# Tuning a nanobody against a VapC toxin

The target is a bacterial VapC family toxin from a type II toxin-antitoxin system, and the binder is a nanobody. Every structure and effect described here is predicted, with no binding measurements behind it.

Target sequence: MRLLLDTVAFIWLVDGNTRLVESARAAITDPANELYLSAASAWEIAIKYELGRLRLRVPPHEYVVEQRRLHRINSLPITEESTLQVGKLPGLHRDPFDRILVAQAIVEGLTIVTSDRLVSMYPVRVIW

Starting nanobody: QVQLQESGGGLVQPGGSLRLSCAASGSISSFRFMGWYRQDPGKGRELVALIFQDGYIKYAGSVKGRFTISRDNAKNTVYLEMSSLKPEDTAVYYCNALRPTGGKLFDTFWGQGTQVTVSS

Computed backbone of the complex, before any changes:
Amino acid sequence: MRLLLDTVAFIWLVDGNTRLVESARAAITDPANELYLSAASAWEIAIKYELGRLRLRVPPHEYVVEQRRLHRINSLPITEESTLQVGKLPGLHRDPFDRILVAQAIVEGLTIVTSDRLVSMYPVRVIW
Amino acid sequence: QVQLQESGGGLVQPGGSLRLSCAASGSISSFRFMGWYRQDPGKGRELVALIFQDGYIKYAGSVKGRFTISRDNAKNTVYLEMSSLKPEDTAVYYCNALRPTGGKLFDTFWGQGTQVTVSS
């Protein structure tokens, strides 16, 4: 499978947090699966760090790049196609970070690793 | 343009059953998904059930075990078999589909909706 981690799944993976449930962790650690982290998640991390809502031992630009490499996670850029797809999503909620992740998953054919109920209501494949 | 036509809605008593149909005006074999959302007055649309091109099926937790989605590619139609209906299932049910438009983009299509009312 080709997996797109949401921001929280990435943070919990890095922290070794048990809130990342066994089934999600098993999918992430399976070497047959390709892993992706969106540039939107990097942006969300940077914003939360600036606002004091996320503590990191190193700045976001070090944290994101290093932890992606350590966990064999590819960077997924935001393309024009993905941004244009956002406007074609059902109007289920307004979180722009969630909506762009859903749009990227549609355009790129990815499965989202997420526990978020609102994301799971979109027409994308999810695992948790 | 793809047109989606829902049918099979109506008034039913609690515990009853209905079968919804959504007929597409063209081939559905290339669609990323087809399925059903529903909308209560004053609320946003809620996922009910989707069937993806590869046969993967997704249900909302509130309907799992009671509703069954199926697809007939020869008839370009998706069905929703609803059983053990409850008053909270009362809503307008919308057929929804995602079709490729070329490149990596997809168009979203909605039917006009069909009313399902579960009331004694």
């Amino acid at each position: 499978m080709r997996l797109l981690l949401d921001t929280v799944a990435f943070i919990w993976l890095v922290d070794g947090n048990t809130r990342l449930v066994e089934s999600a962790r098993a999918a992430i650690t399976d070497p047959a699966n390709e892993l992706y982290l969106s540039a939107a998640s990097a942006w969300e991390i940077a914003i939360k760090y600036e606002l004091g809502r996320l503590r990191l031992r190193v700045p976001p630009h070090e944290y994101v790049v290093e932890q992606r490499r350590l966990h064999r996670i590819n960077s997924l850029p935001i393309t024009e196609e993905s941004t244009l797809q956002v406007g074609k999503l059902p109007g289920l909620h307004r979180d722009p970070f969630d909506r762009i992740l859903v749009a990227q998953a549609i355009v790129e054919g990815l499965t989202i690793v997420t526990s978020d109920r609102l994301v799971s209501m979109y027409p994308v494949r999810v695992i948790w | 343009q793809v047109q989606l036509q829902e049918s099979g809605g109506g008034l039913v008593q609690p515990g009853g059953s209905l079968r919804l149909s959504c007929a597409a005006s063209g081939s559905i074999s290339s669609f990323r998904f087809m399925g059903w959302y529903r909308q209560d007055p004053g609320k946003g649309r809620e996922l009910v059930a989707l069937i993806f091109q590869d046969g993967y099926i997704k249900y909302a937790g509130s309907v799992k075990g009671r509703f069954t989605i199926s697809r007939d590619n020869a008839k370009n139609t998706v069905y929703l078999e609803m059983s053990s209906l409850k008053p909270e299932d009362t809503a307008v049910y919308y057929c929804n589909a995602l079709r490729p438009t070329g490149g990596k983009l997809f168009d979203t299509f909605w039917g006009q909706g069909t009313q399902v009312t579960v009331s004694s």

Residues are numbered sequentially along each chain, not by an antibody scheme. The nanobody's CDR3 lies across the target's helical residues Glu81, Gln85, Lys88 and Ile106, which CDR1 also reaches. CDR1 and CDR2 meet the target's Ser120 to Arg125 stretch, while the framework touches target Pro90, Leu92 and Met121. Each candidate is built from, and compared with, the best design so far, called the baseline.

1. What does K58R do in CDR2? The binder's Lys58 hydrogen bonds to the backbone of target Ser120, Tyr122 and Val124. With arginine, predicted affinity increases greatly, and this candidate becomes the baseline. Arg58 keeps all those bonds and adds packing against target Ser120 and Val126. Its broad, flat guanidinium group probably suits a cluster of backbone carbonyls better than lysine's compact amine.

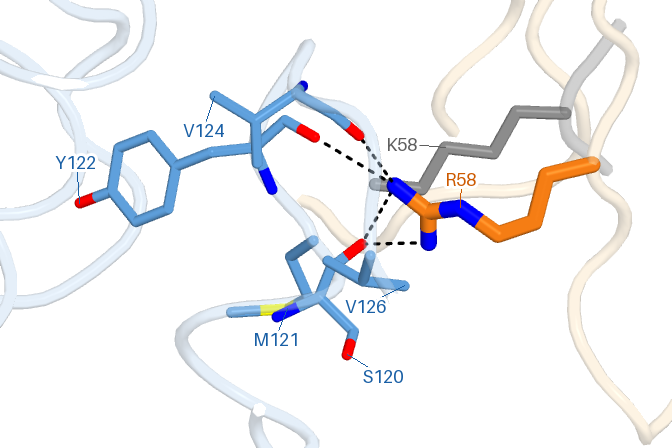
K58R beside target Ser120, Met121, Tyr122, Val124 and Val126, with the old side chain gray, the new one orange and the target blue. Here and below, any dashes link polar atoms that lie close in one sampled model; the description keeps to bonds found in a majority of the models.

2. How does CDR3 respond to K104R + F106Y + T108S? In the baseline, Lys104 rests on target Glu81 and Val107. Phe106 touches target Ile106 and bonds through its backbone to target Gln85, while Thr108 bonds to the target's Lys88 backbone and touches its Pro90. The candidate is expected to be a stronger binder, so all three mutations carry forward. Arg104 adds salt bridges to target Glu81 and Glu108, plus a backbone bond to Glu81. Tyr106 keeps the old contacts, and Ser108 pairs backbone to backbone with target Lys88. The salt bridges may help, but no single mutation can take the credit.

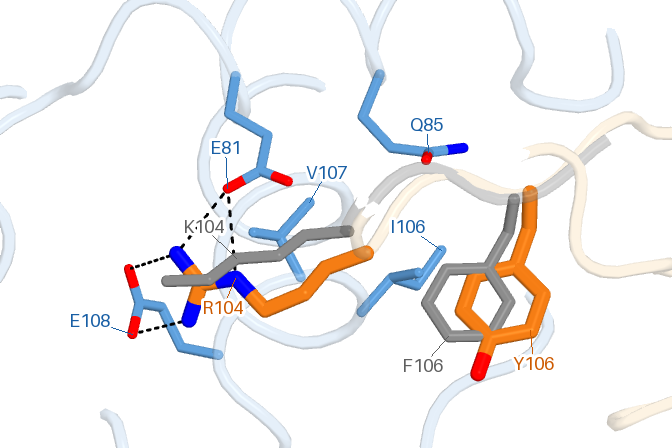
K104R and F106Y with target Glu81, Gln85, Ile106, Val107 and Glu108.

3. What happens with Y106I? The binder's Tyr106 in CDR3 lies against target Ile106, with its backbone bonded to target Gln85. Predicted affinity decreases sharply, and tyrosine stays. Isoleucine keeps both contacts and even packs against Gln85, but nearby Arg104 loses its backbone bond to target Glu81 and its contact with target Val107. A side chain that branches so near the backbone may distort the loop.

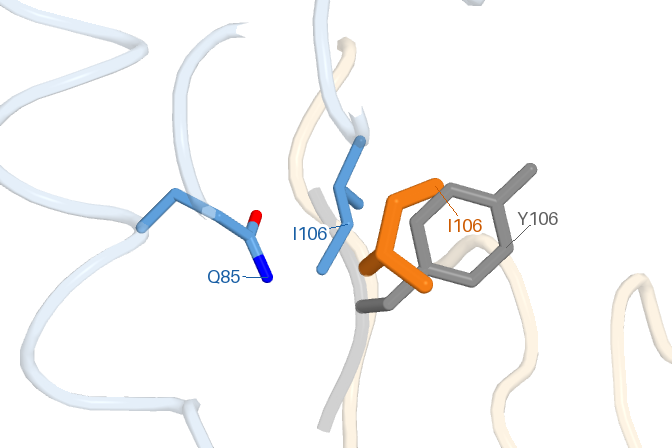
Y106I with target Gln85 and Ile106.

4. And Y106E? This puts an acid in place of the same tyrosine that touches target Gln85 and Ile106. Predicted affinity is essentially unchanged, so the baseline stands. Glutamate preserves both contacts, and binder Arg104 holds its own. The ring seems dispensable, perhaps because glutamate, like tyrosine, is unbranched at its first side-chain carbon and still reaches the target.

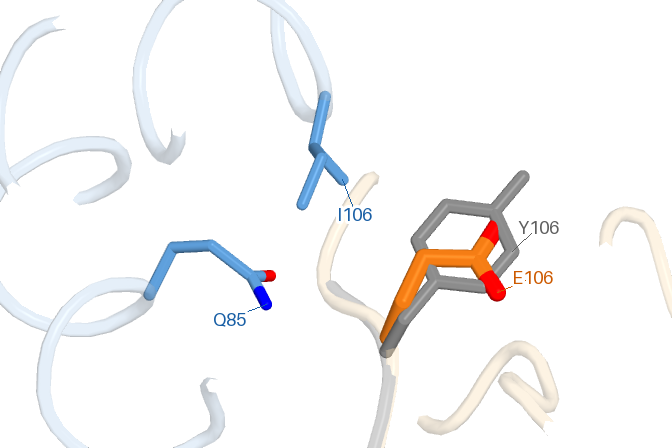
Y106E with target Gln85 and Ile106.

5. Next door in CDR3, what about L105R? The binder's Leu105 nestles against target Glu81, Gln85 and Lys88. This candidate is expected to be a much weaker binder and is set aside. Arginine forms a salt bridge with Glu81 but no longer packs against Gln85 or Lys88. Leucine probably covers the nonpolar stems of these polar side chains, and a new charge pair does not appear to make up for that.

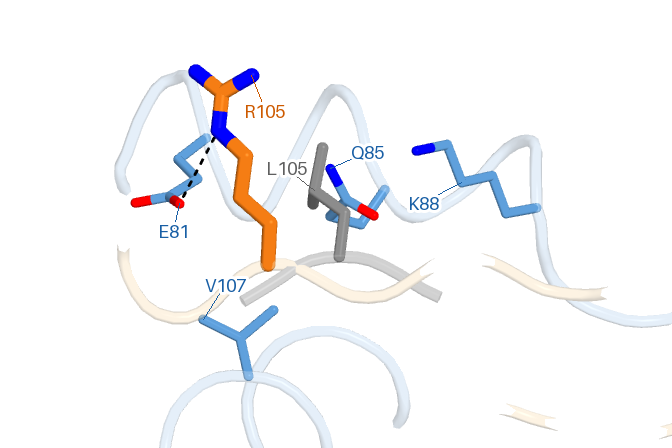
L105R with target Glu81, Gln85, Lys88 and Val107.

6. What comes of R32Y + R104K + S108T? Arg32 in CDR1 touches target Ile106 and bonds to its backbone. In CDR3, Arg104 bridges target Glu81 and Glu108, and Ser108 pairs with the target's Lys88 backbone. Predicted affinity decreases, and none of the three is kept. Tyr32 retains only the packing, Lys104 forms neither salt bridge, and Thr108 merely grazes the target. Lost polar contacts are a plausible cause, though the blame cannot be divided among the mutations.

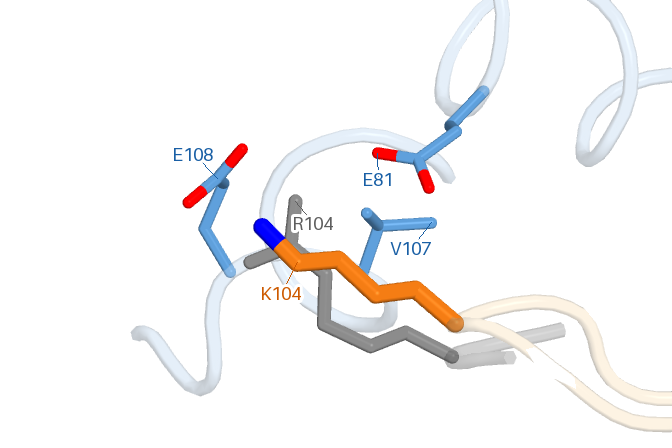
R104K with target Glu81, Val107 and Glu108.

7. How does F33L play out in CDR1? The binder's Phe33 sits against target Pro123. A weaker binder is expected, and the baseline is unchanged. Leucine still touches the proline and binder Leu50 joins it, but binder Phe52 and Leu98 lose contact there. The cost may come from how leucine's shape rearranges its neighbors.

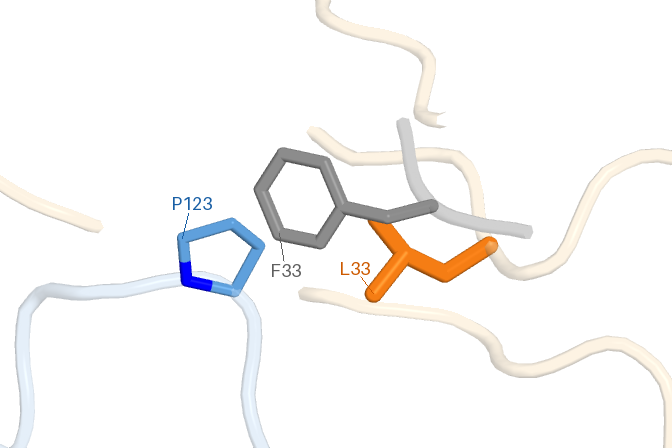
F33L with target Pro123.

8. What is the effect of L105G? This removes the CDR3 side chain that lies on target Glu81, Gln85 and Lys88. The decrease in predicted affinity is large, so leucine remains. Glycine makes a backbone bond to Glu81 but supplies none of the packing, and it may also loosen the loop. As with arginine, a polar contact seems a poor trade for hydrophobic cover.

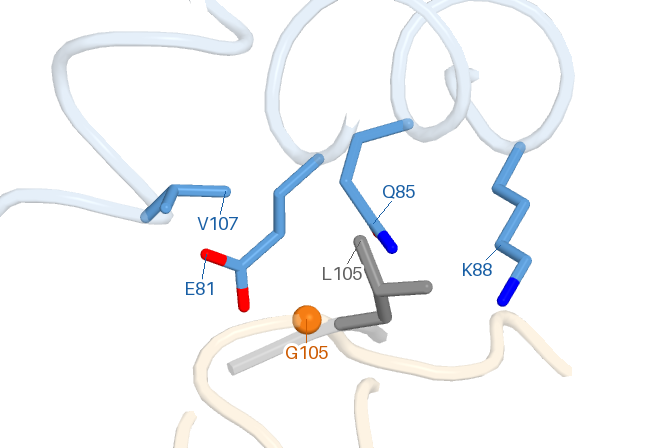
L105G with target Glu81, Gln85, Lys88 and Val107.

9. Where does S108I lead? Ser108 in CDR3 touches target Pro90 and shares a backbone hydrogen bond with target Lys88. The candidate is expected to be a weaker binder and is dropped. Isoleucine packs against target Leu89 and Pro90, but the backbone bond disappears. Its bulk probably keeps the two main chains from approaching closely.

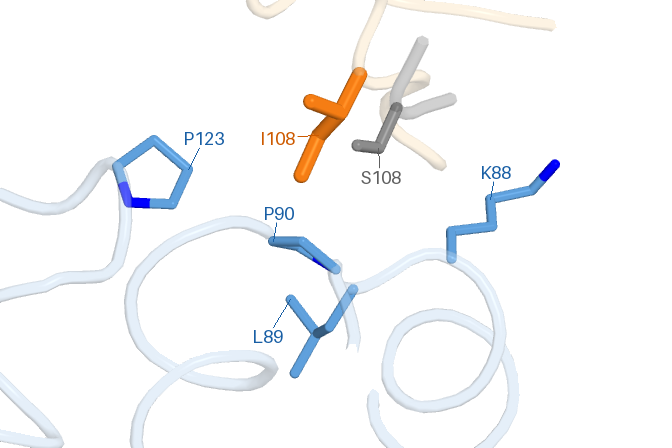
S108I with target Lys88, Leu89, Pro90 and Pro123.

10. What about D54R + Y106R + D107Y together? Asp54 in CDR2 forms a salt bridge with target Arg125, and Asp107 in CDR3 forms another with target Lys88. Tyr106 contacts target Gln85 and Ile106. Predicted affinity decreases steeply, leaving the baseline in place. The complex cannot be modelled reliably, so its new contacts are unknown. Removing two acids that face basic residues is a likely problem, although the three effects cannot be separated.

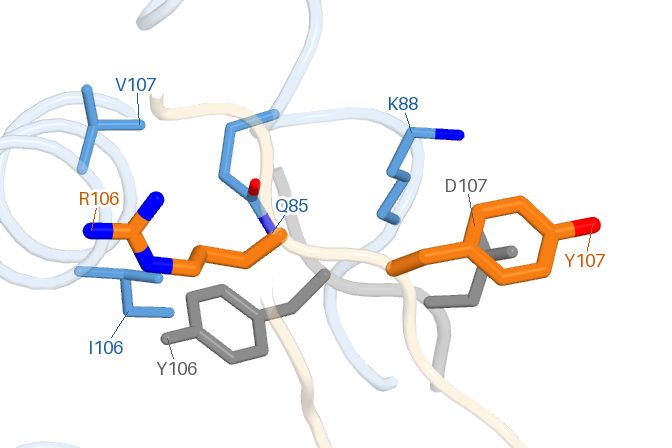
Y106R and D107Y with target Gln85, Lys88, Ile106 and Val107.

11. How does R104Y fare? The binder's Arg104 in CDR3 pairs with target Glu81 and Glu108 and leans on target Val107. The expected result is a far weaker binder, so arginine stays. No trustworthy arrangement of the complex emerges. Tyrosine cannot form salt bridges, which suggests that this acidic patch needs a positive partner.

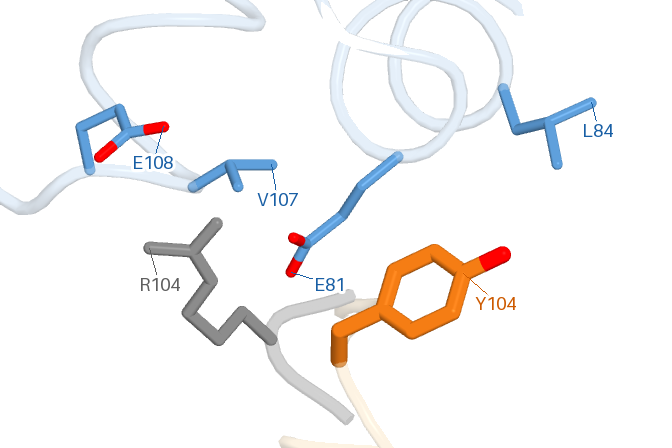
R104Y with target Glu81, Leu84, Val107 and Glu108.

12. What changes with Y56M + R104Y + Y106A? Tyr56 in CDR2 lies on target Arg125 and bonds to the target's Val126 backbone. Arg104 holds target Glu81 and Glu108, and Tyr106 meets target Gln85 and Ile106. Predicted affinity again decreases greatly, and the candidate is discarded. Its placement is too uncertain to read contacts from. R104Y alone has a similar effect, so little can be learned about the other two mutations.

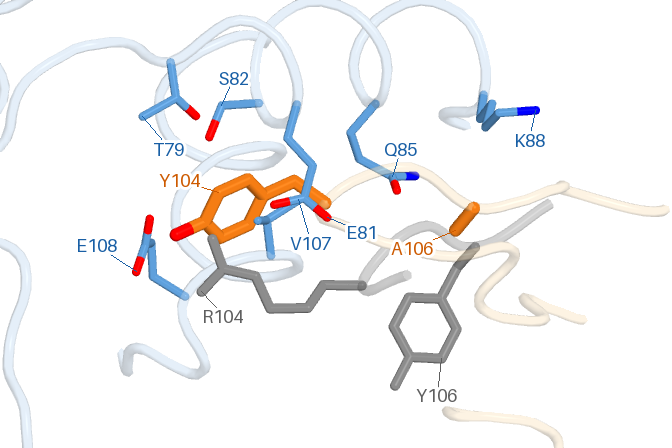
R104Y and Y106A, laid onto the earlier design's pose, with target Thr79, Glu81, Ser82, Gln85, Lys88, Val107 and Glu108.

13. What does D107G do? Asp107 in CDR3 makes a salt bridge to target Lys88. This candidate is expected to be a much weaker binder, and aspartate is retained. Glycine has no lasting contact with the target, and binder Leu98 and Arg104 lose contacts too. The charge pair probably helps anchor the loop, though glycine's flexibility may add to the loss.

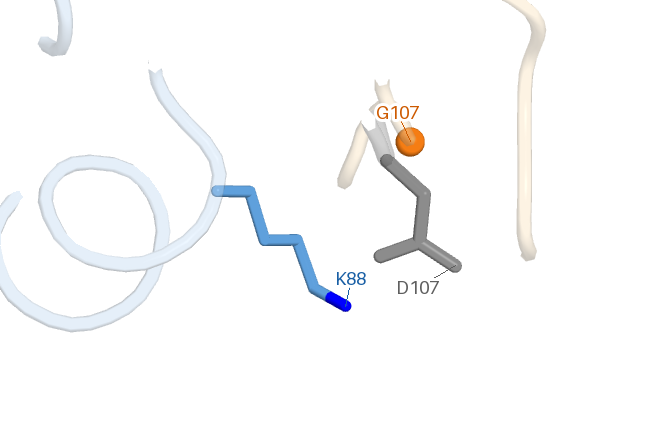
D107G with target Lys88.

14. How do Y56F + G103P + Y106S combine? Tyr56 in CDR2 contacts target Arg125 and Val126. In CDR3, Gly103 just brushes target Glu81, while Tyr106 touches target Gln85 and Ile106. Predicted affinity decreases by a wide margin, so the baseline holds. Phe56 lacks the hydroxyl to bond with target Val126, Pro103 finds no stable contact, and Ser106 no longer reaches target Ile106. Any of these could matter, as could proline's constraint on the loop.

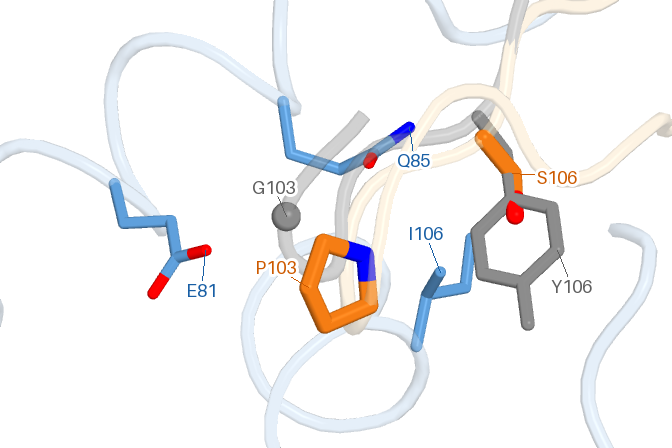
Y106S and G103P with target Glu81, Gln85 and Ile106.

15. Back in CDR1, what happens with F33T? A small polar residue replaces the binder's Phe33, which rests on target Pro123. Predicted affinity increases, and this candidate becomes the baseline. Threonine keeps the proline contact, and binder Leu50 gains one. Leu50 also does so in F33L, but here binder Phe52 and Leu98 keep theirs. Threonine may leave room for all these neighbors to fit.

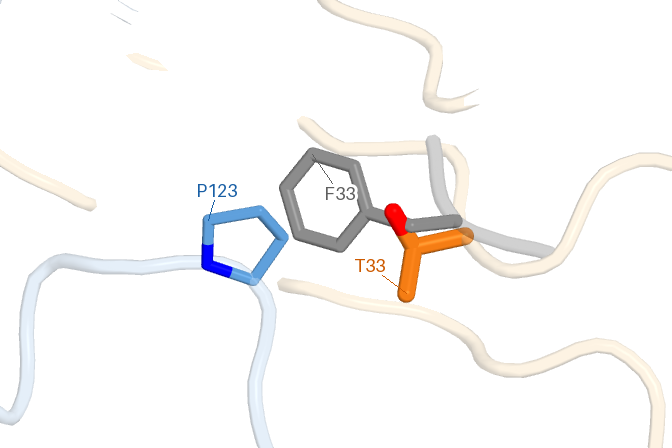
F33T with target Pro123.

The best design overall carries F33T + K58R + K104R + F106Y + T108S. It is expected to be a much stronger binder than the starting nanobody, and its interface is modelled with confidence.

Final nanobody: QVQLQESGGGLVQPGGSLRLSCAASGSISSFRTMGWYRQDPGKGRELVALIFQDGYIRYAGSVKGRFTISRDNAKNTVYLEMSSLKPEDTAVYYCNALRPTGGRLYDSFWGQGTQVTVSS

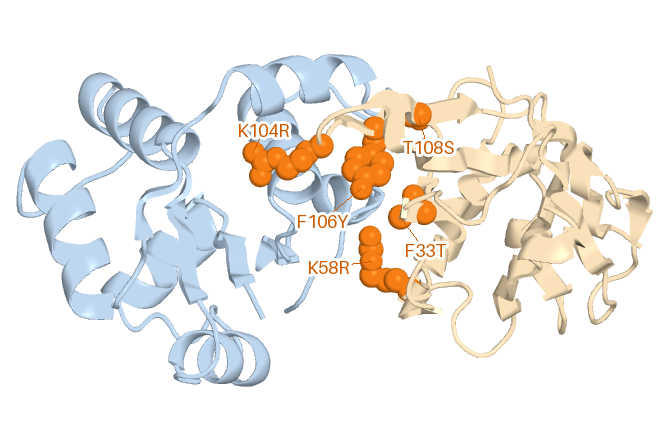
The whole final complex, with the target pale blue, the binder pale orange and the side chains that differ from the start as orange spheres.

So what does this target want? In CDR3, the predictions favor arginine at binder position 104 facing target Glu81 and Glu108, leucine at 105 covering the helix, and aspartate at 107 opposite target Lys88. Position 106 accepts tyrosine or glutamate, and a small serine at 108 allows backbone pairing. On the other side of the interface, they favor arginine at binder position 58 against the target's exposed backbone, and threonine at 33 beside target Pro123. Binder Arg32, Asp54 and Tyr56 also make contacts, but none is tested alone.

The predictions argue against tyrosine at binder position 104, arginine or glycine at 105, isoleucine at 106 or 108, glycine at 107 and leucine at 33. More broadly, they favor side chains that fit without costing their neighbors a contact.